Mutating a minibinder against a sporulation initiation phosphoprotein

The target was the sporulation initiation phosphoprotein from Halalkalibacterium.

Target sequence: MTSKKDMLDVLRHSRHDWLNVIQLIKGYLALERYDRIEEVLEIAIQQALNESKLSNLSIPNVSCYLLTFNWLQPPYTLEFEVMGEVTDLQSIEQELESLVRAAADLFKAHCSLERENHLLLTFQLFPDFLRLTFDFQGKLCRLEELETALKHVLQKREDSFELREEECVFSVCFEKK

Starting binder sequence: MPMLERLRREAFRLARGRGDEEIFRRFRRRYRRYAAFPEQRRELHRMIRRLFGPDADAFLARL

Backbone model:
């Protein structure tokens, strides 16, 4: 791991993201669009809180993957949301990382750039388990191949599975050990 | 809050009579996941009451 150069790259991307928010606020302020400023601030605050919750789950490989995903110019936008009380997920990190990376790669290989594509990952933190939901919206191709590959990765751990040309939604539960 | 934003967009369409069965199905699925936590449930119900007004209780009963 080339720690210092990688860290400087992370800091550069983070700085650019904050500067974009600040410039947007300055623009709306000059236009006296105070309603838009309030919306921008609310979104930024909620995103910062959401990122903080993810970062406090003791899953640094998964957290870093998700936090930096959109900086790599992916064929779909990734968002996540963490619900419930922060807890230590260290014992399941390897399983989480394997699933998240495999599913993300399959969506990269099967989504079409003719439409905007979006993946939402929802972490529902219950006292004894995590429910992780993948909710992909956009345009998917080669659905039989995608379904077969996803079912292989999921190994019957999913509690629901829907796949259509415009969406793919499934959930997996992980017990804390 | 990405899930709340998706729910708000879908609820807006449903409240204006522009939603179909597919929009309602997606909304109900996401609602059930989001409303599992009391704080998220309260926020979502505030949004539904704002958008649906006097029709809010009838709509909530369908979920």
């Amino acid at each position: 791991m080339t720690s210092k150069k990688d860290m400087l790259d992370v800091l550069r991307h983070s700085r650019h993201d904050w500067l974009n928010v600040i410039q947007l606020i300055k623009g709306y302020l000059a236009l006296e669009r105070y309603d838009r400023i309030e919306e921008v601030l609310e979104i930024a605050i909620q995103q910062a809180l959401n990122e903080s919750k993810l970062s406090n789950l003791s899953i640094p490989n998964v957290s870093c993957y998700l936090l930096t995903f959109n900086w790599l110019q992916p064929p779909y936008t990734l968002e996540f949301e963490v619900m419930g009380e922060v807890t230590d997920l260290q014992s399941i990190e390897q399983e989480l990382e394997s699933l998240v990376r495999a599913a993300a790669d399959l969506f990269k290989a099967h989504c079409s750039l003719e439409r905007e594509n979006h993946l939402l990952l929802t972490f529902q933190l219950f006292p004894d388990f995590l429910r992780l939901t993948f909710d992909f919206q956009g345009k998917l191709c080669r659905l039989e191949e995608l379904e077969t590959a996803l079912k292989h990765v999921l190994q019957k751990r999913e509690d629901s599975f829907e796949l259509r040309e415009e969406e793919c939604v499934f959930s997996v539960c992980f017990e804390k050990k | 809050m990405p899930m709340l934003e998706r729910l708000r967009r879908e609820a807006f369409r449903l409240a204006r009579g522009r939603g179909d069965e597919e929009i309602f199905r997606r909304f109900r699925r996401r609602y059930r996941r989001y409303a599992a936590f009391p704080e998220q449930r309260r926020e979502l119900h505030r949004m539904i009451r704002r958008l649906f007004g006097p029709d809010a209780d009838a709509f909530l009963a369908r979920l």

All structures and binding outcomes described here were predicted by computer rather than measured.

The first mutant put E5Q into the starting binder, the initial template, and was predicted to grip the target about as tightly as before. E5, in the binder's first helix, had no steady target contact, and the glutamine only grazed target I43. The negative charge apparently mattered little here, and the template stayed as it was.

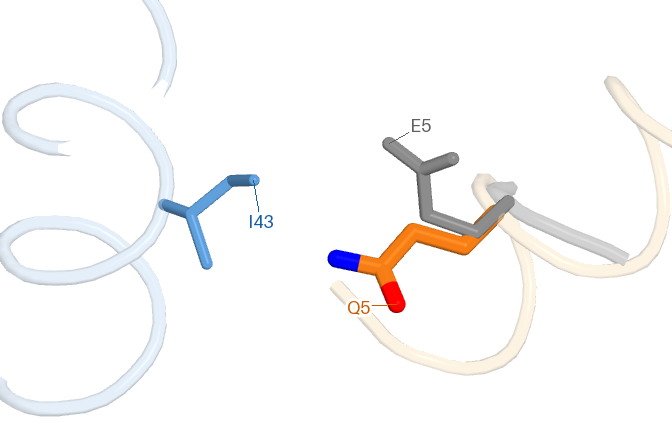
Binder mutation E5Q beside target I43, with the old side chain in gray, the new one in orange and the target's residues in blue. In every panel, a dashed line is a polar contact in that particular model; the discussion ignores those that don't recur across predictions.

According to the model, M1I probably left affinity unchanged. At the binder's N-terminus, isoleucine lay against target Q46 and E81 just as methionine had, so one hydrophobic side chain seemed to stand in for the other. M1 was retained.

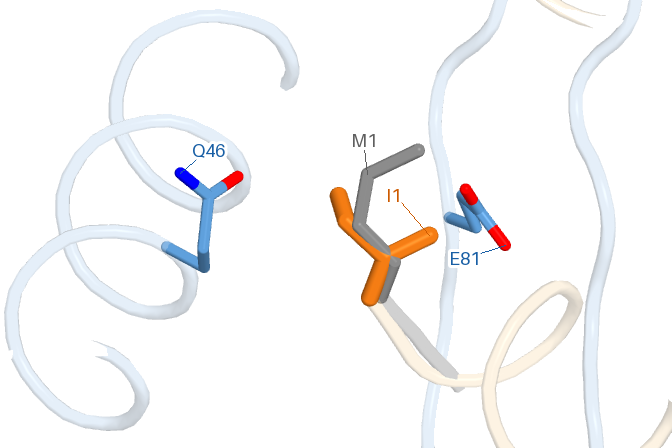
Binder mutation M1I with target Q46 and E81.

R33A and M47I, made together, had a strongly favorable effect on predicted binding, and this mutant became the template. In the second helix, R33 had rested against target T133 and made a backbone hydrogen bond to target Q124. Alanine gave up the packing but kept the bond, which needs no long side chain. Position 47, in the third helix, had no steady target contact before or after. Shedding a flexible charged group or improving the binder's internal packing could have helped, but the contacts did not explain the gain, and neither mutation was tested alone.

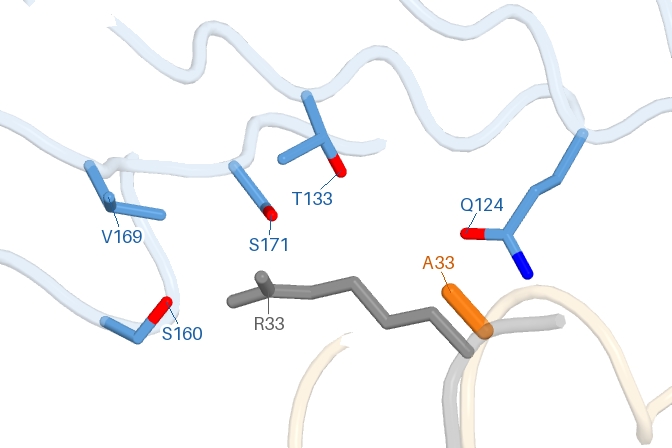
Binder mutation R33A among target Q124, T133, S160, V169 and S171.

For M3N with R29F, the model expected binding to fall sharply, and neither was kept. In the first helix, asparagine added hydrogen bonds to target E81 and T122 but lost methionine's contact with target L120. In the second, phenylalanine still touched target V169 but could not replace the salt bridges from R29 to target E162 and E167. Removing a positive charge from that acidic patch was a plausible cause, though M3N may have contributed.

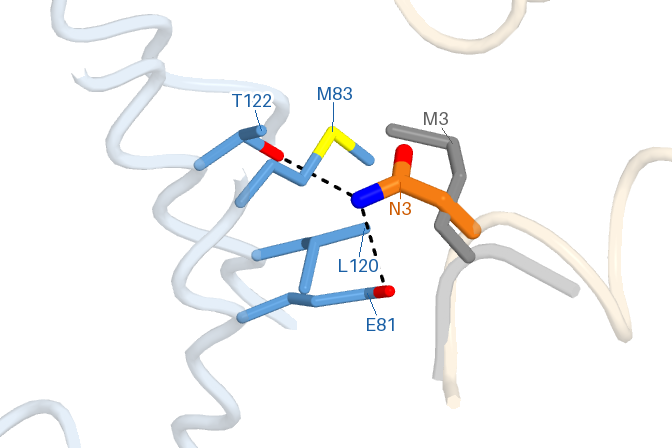
Binder mutation M3N with target E81, M83, L120 and T122.

The predicted change in binding for P2W with A36Q was a large decrease. Both positions lay in binder loops. Tryptophan kept proline's contact with target E79 and added hydrogen bonds to target Q47 and, through the backbone, E81. Glutamine stayed against target F126, as alanine had, and added a hydrogen bond to target Q124. These extra contacts gave no explanation for the loss, and the pair was dropped.

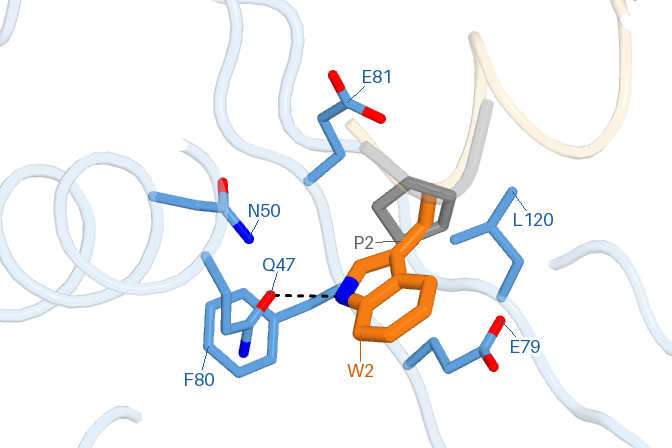
Binder mutation P2W near target Q47, N50, E79, F80, E81 and L120.

Once R8F was made, the binder was predicted to hold the target far more loosely than the template did. Neither side chain at this first-helix position touched the target steadily, so any reason was indirect. Perhaps an aromatic ring suited the binder's own surface less well than a charged group. R8 stayed.

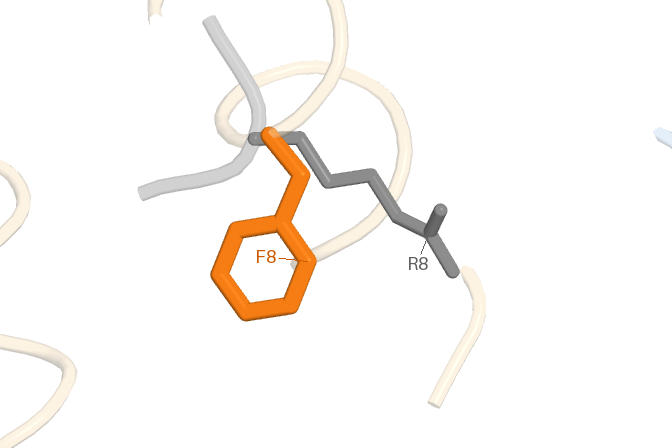
Binder mutation R8F, with no target residue close enough to be drawn.

By the model's account, M3P probably boosted affinity, and it joined the template. Methionine had contacted target M83, L120 and T122 and made a backbone hydrogen bond to target E81. Proline, which has no amide hydrogen, lost that bond and settled against target E79, E81 and L120. The pose shifted, bringing binder P2 and E5 onto target I43 and letting binder R6 hydrogen-bond to target H118, while the salt bridges from binder R29 to target E162 and from binder R30 to target D135 disappeared. Proline often fits well at the start of a helix, and here it may have stiffened the N-terminus in a useful orientation.

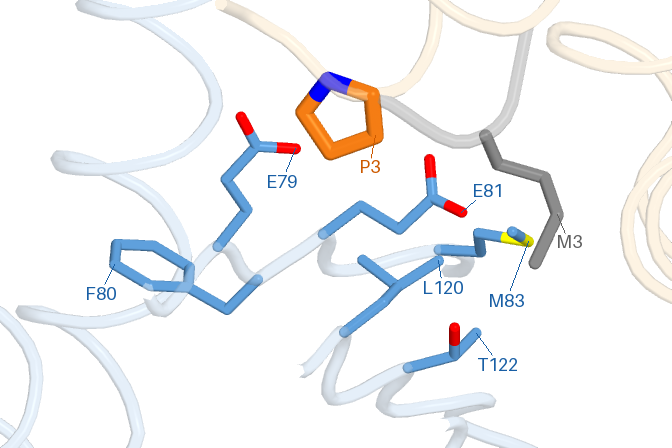
Binder mutation M3P with target E79, F80, E81, M83, L120 and T122.

Combining E5F with E22W was unfavorable for predicted binding. Phenylalanine kept the contact E5 now had with target I43 and also reached target E39. In the second helix, tryptophan exchanged the salt bridge between E22 and target R164 for a hydrogen bond to target Q137. The lost charge pair may have outweighed the added packing, although the two mutations were not separated. Neither was carried forward.

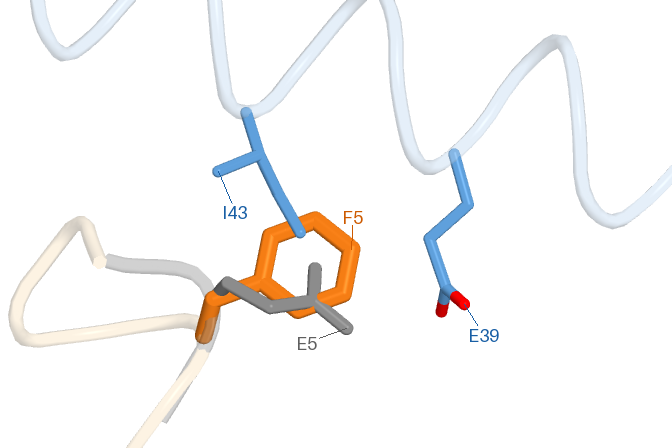
Binder mutation E5F beside target E39 and I43.

With R6L, binding was expected to fall steeply. From the first helix, arginine had formed a salt bridge with target E79 and a hydrogen bond with target H118. Leucine merely leaned on H118, and binder R30 switched its salt bridge from target E81 to D135. This single mutation suggested that position 6 needed arginine's reach and polar tip, so R6 remained.

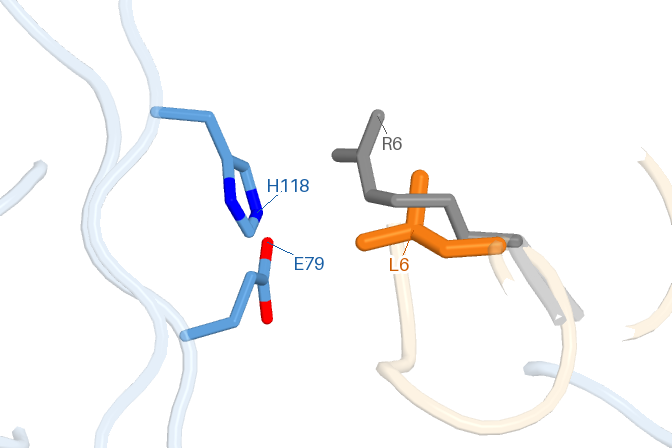
Binder mutation R6L with target E79 and H118.

For E5D with R29Y, the computed change was a large drop in binding, and the mutant was set aside. It could not be placed reliably on the target, so its contacts were unknown. In the template, E5 had touched target I43, while R29 had paired with target D135 and E167 and lain against V169. Tyrosine lacks the charge for those salt bridges and aspartate is a poor helix former, so either could have done harm.

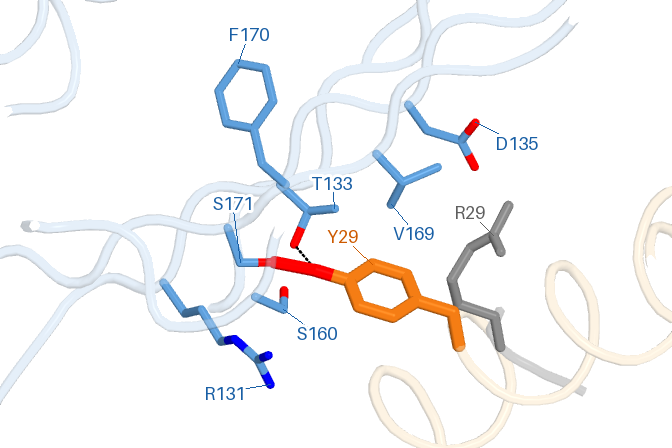
Binder mutation R29Y with target residues including T133, D135, S160 and V169.

When R8F was tried again, now on the template carrying P3, the predicted grip was once more far looser. This time the ring reached target I43, whereas arginine had made no lasting contact. That hydrophobic contact evidently did not offset whatever phenylalanine cost here, and the template was unchanged.

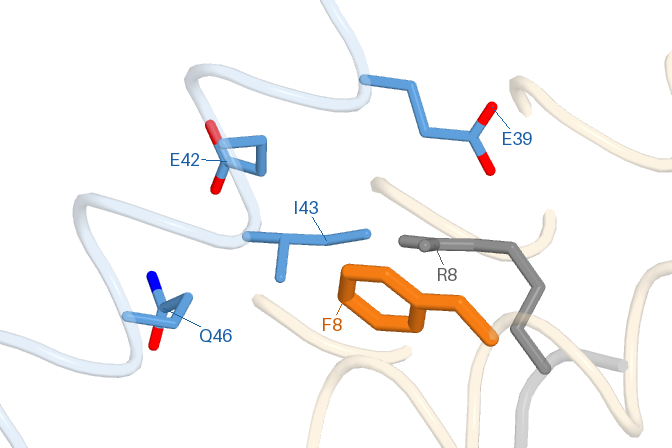
Binder mutation R8F near target E39, E42, I43 and Q46.

In the model, M1N with R29F probably lowered affinity a great deal, and no trustworthy pose emerged. The template had a backbone hydrogen bond from M1 to target E79, along with the salt bridges from R29 to target D135 and E167. Every mutant with an aromatic residue at 29 had now fared much worse, which pointed to a need for the arginine, though each also carried another mutation. Both changes were discarded.

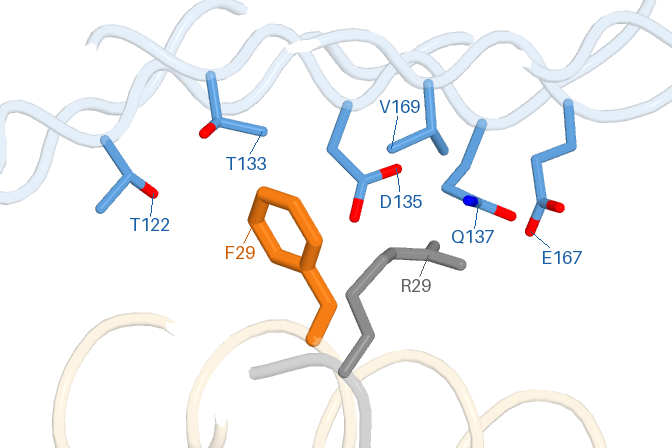
Binder mutation R29F among target T122, T133, D135, Q137, E167 and V169.

The effect of F12E on predicted binding was neutral. Neither phenylalanine nor glutamate at this first-helix site engaged the target steadily, which probably explained why so drastic a change in chemistry was tolerated. The template kept F12.

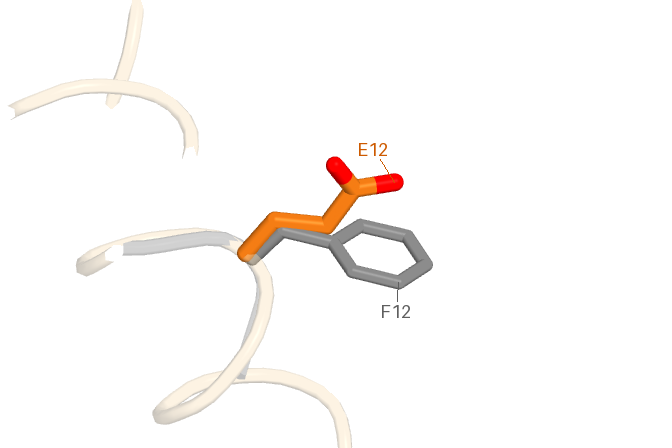
Binder mutation F12E, with no target residue near enough to show.

For R8N with L51F, the model expected binding to rise, and the pair was taken into the template. Unlike arginine, the small polar asparagine formed a hydrogen bond to target E39. Position 51, in the third helix, made no steady target contact as either residue, so phenylalanine may have acted through the binder's own packing. Elsewhere, binder L4 came to rest on target E42, and binder E43 no longer sat close to that like charge. Binder R6 lost its salt bridge to target E79 but kept its hydrogen bond to H118. The gain could not be assigned to either mutation alone.

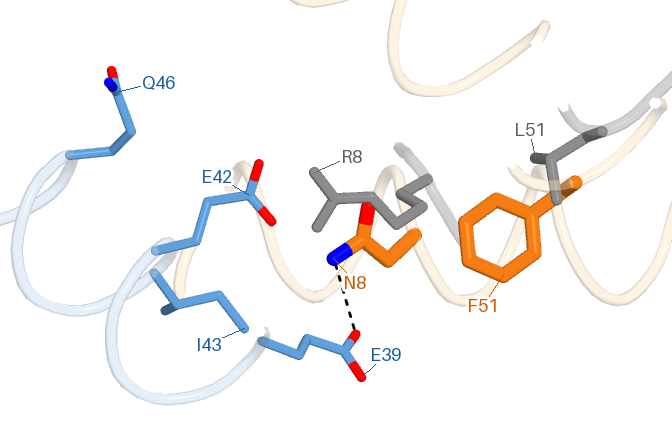
Binder mutations R8N and L51F with target E39, E42, I43 and Q46.

E5Q combined with F12E gave essentially no change in computed binding and was not adopted. Glutamine lay against target I43 as glutamate had, and position 12 still had no steady partner. The hydrogen bond from binder N8 to target E39 vanished at no evident cost, which cautioned against crediting it with the preceding gain.

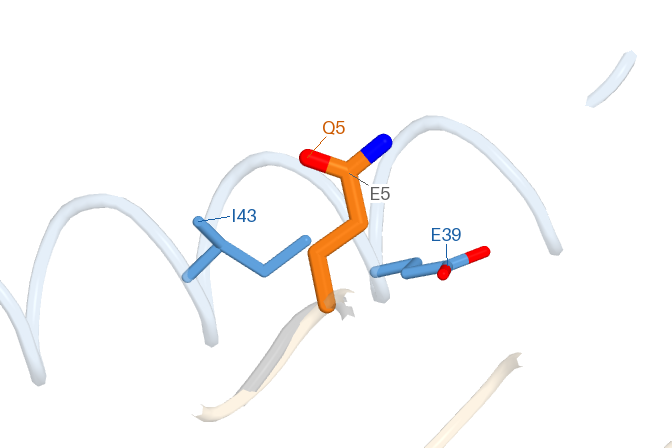
Binder mutation E5Q beside target E39 and I43.

With N8F and L44I in place, the binder was predicted to grip much more loosely than the template. Phenylalanine lost the hydrogen bond to target E39 and found no other partner, while position 44 in the third helix had none either way. The pose moved, so that binder L7 met target L120 and D135, and binder P2, P3 and L4 came away from target I43, E79 and E42, respectively. The earlier R8F results made phenylalanine the likelier culprit, without clearing L44I. Neither was kept.

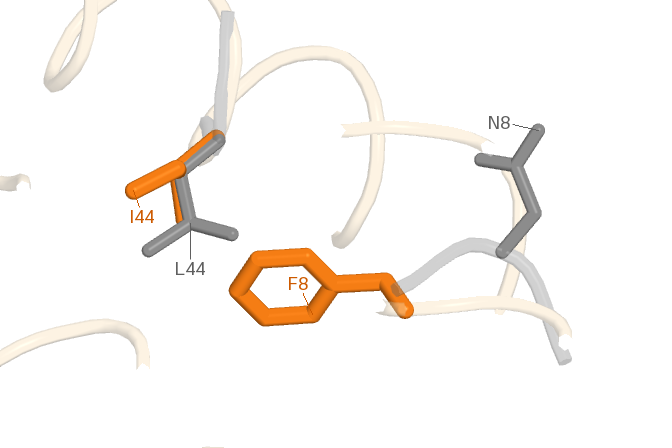
Binder mutations N8F and L44I, with the old binder laid onto the new pose and no target residue close enough to be drawn.

Going by the model, R41A probably did not alter affinity. This third-helix arginine had no lasting contact with the target, nor did the alanine, so there was presumably little to lose. The template stood.

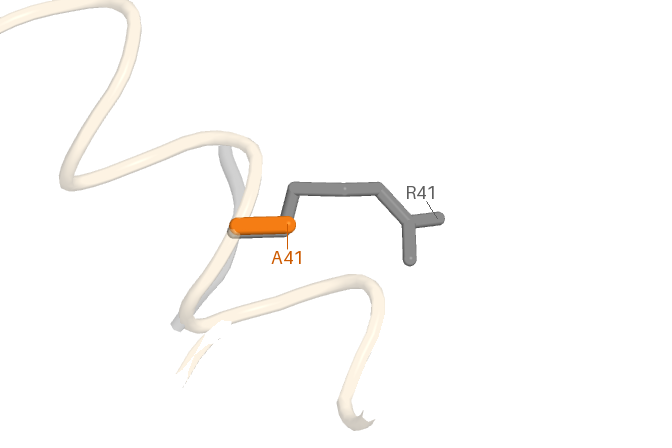
Binder mutation R41A, with no target residue near enough to appear.

E5Q together with E43I was neutral for predicted binding, and the pair was not adopted. Binder position 5 stayed against target I43. In the binder's third helix, the new isoleucine sat against target Q46, which glutamate had only brushed. Binder R6 regained its salt bridge to target E79 and binder R50 touched target E39, but the added contacts brought no clear benefit.

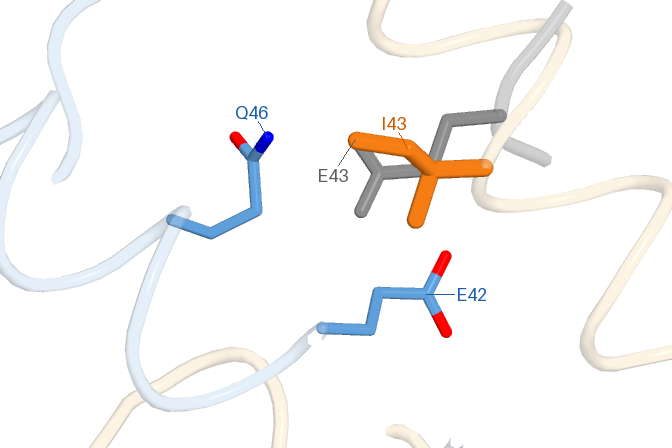
Binder mutation E43I with target E42 and Q46.

The best design overall was therefore the template carrying M3P, R8N, R33A, M47I and L51F. It was predicted to bind far better than the starting binder, and its interface was modelled with confidence.

Final binder sequence: MPPLERLNREAFRLARGRGDEEIFRRFRRRYRAYAAFPEQRRELHRIIRRFFGPDADAFLARL

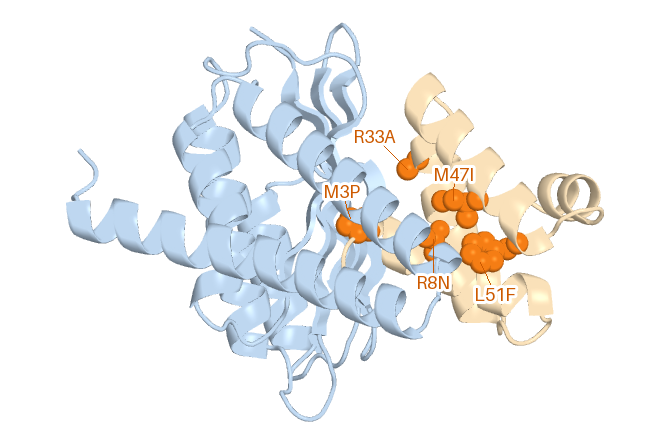
The whole final complex, with the target in pale blue, the binder in pale orange and the side chains that differ from the start as orange spheres.

Against this target, the predictions favored a binder whose first helix began with proline at position 3, seated on target E79, E81 and L120, with binder P2, L4 and E5 gathered around target I43. They favored arginine at 6, hydrogen-bonded to target H118, and the combination of a small polar residue at 8 with phenylalanine at 51. Along the second helix they favored complementary charges: binder E22 opposite target R164, and binder R25, R29 and R30 facing the target's acidic E167, D135 and E81. Alanine sufficed at binder 33, where the bond to target Q124 ran through the backbone, and it did well alongside isoleucine at 47. Binder Y34, A36 and F37 covered the hydrophobic surface around target M83 and F126, and binder R46 and R50 paired with target E42. Like R25 and R30, these were never varied on their own, so their importance was inferred from the modelled contacts.

The predictions argued most directly against phenylalanine at binder position 8 and leucine at 6. With less certainty, because the mutations came in pairs, they also disfavored aromatic residues at 29 and tryptophan at 2 or 22. M1I, E5Q, F12E, R41A and E43I were tolerated without predicted gain, and simply adding contacts was a poor guide to tighter predicted binding.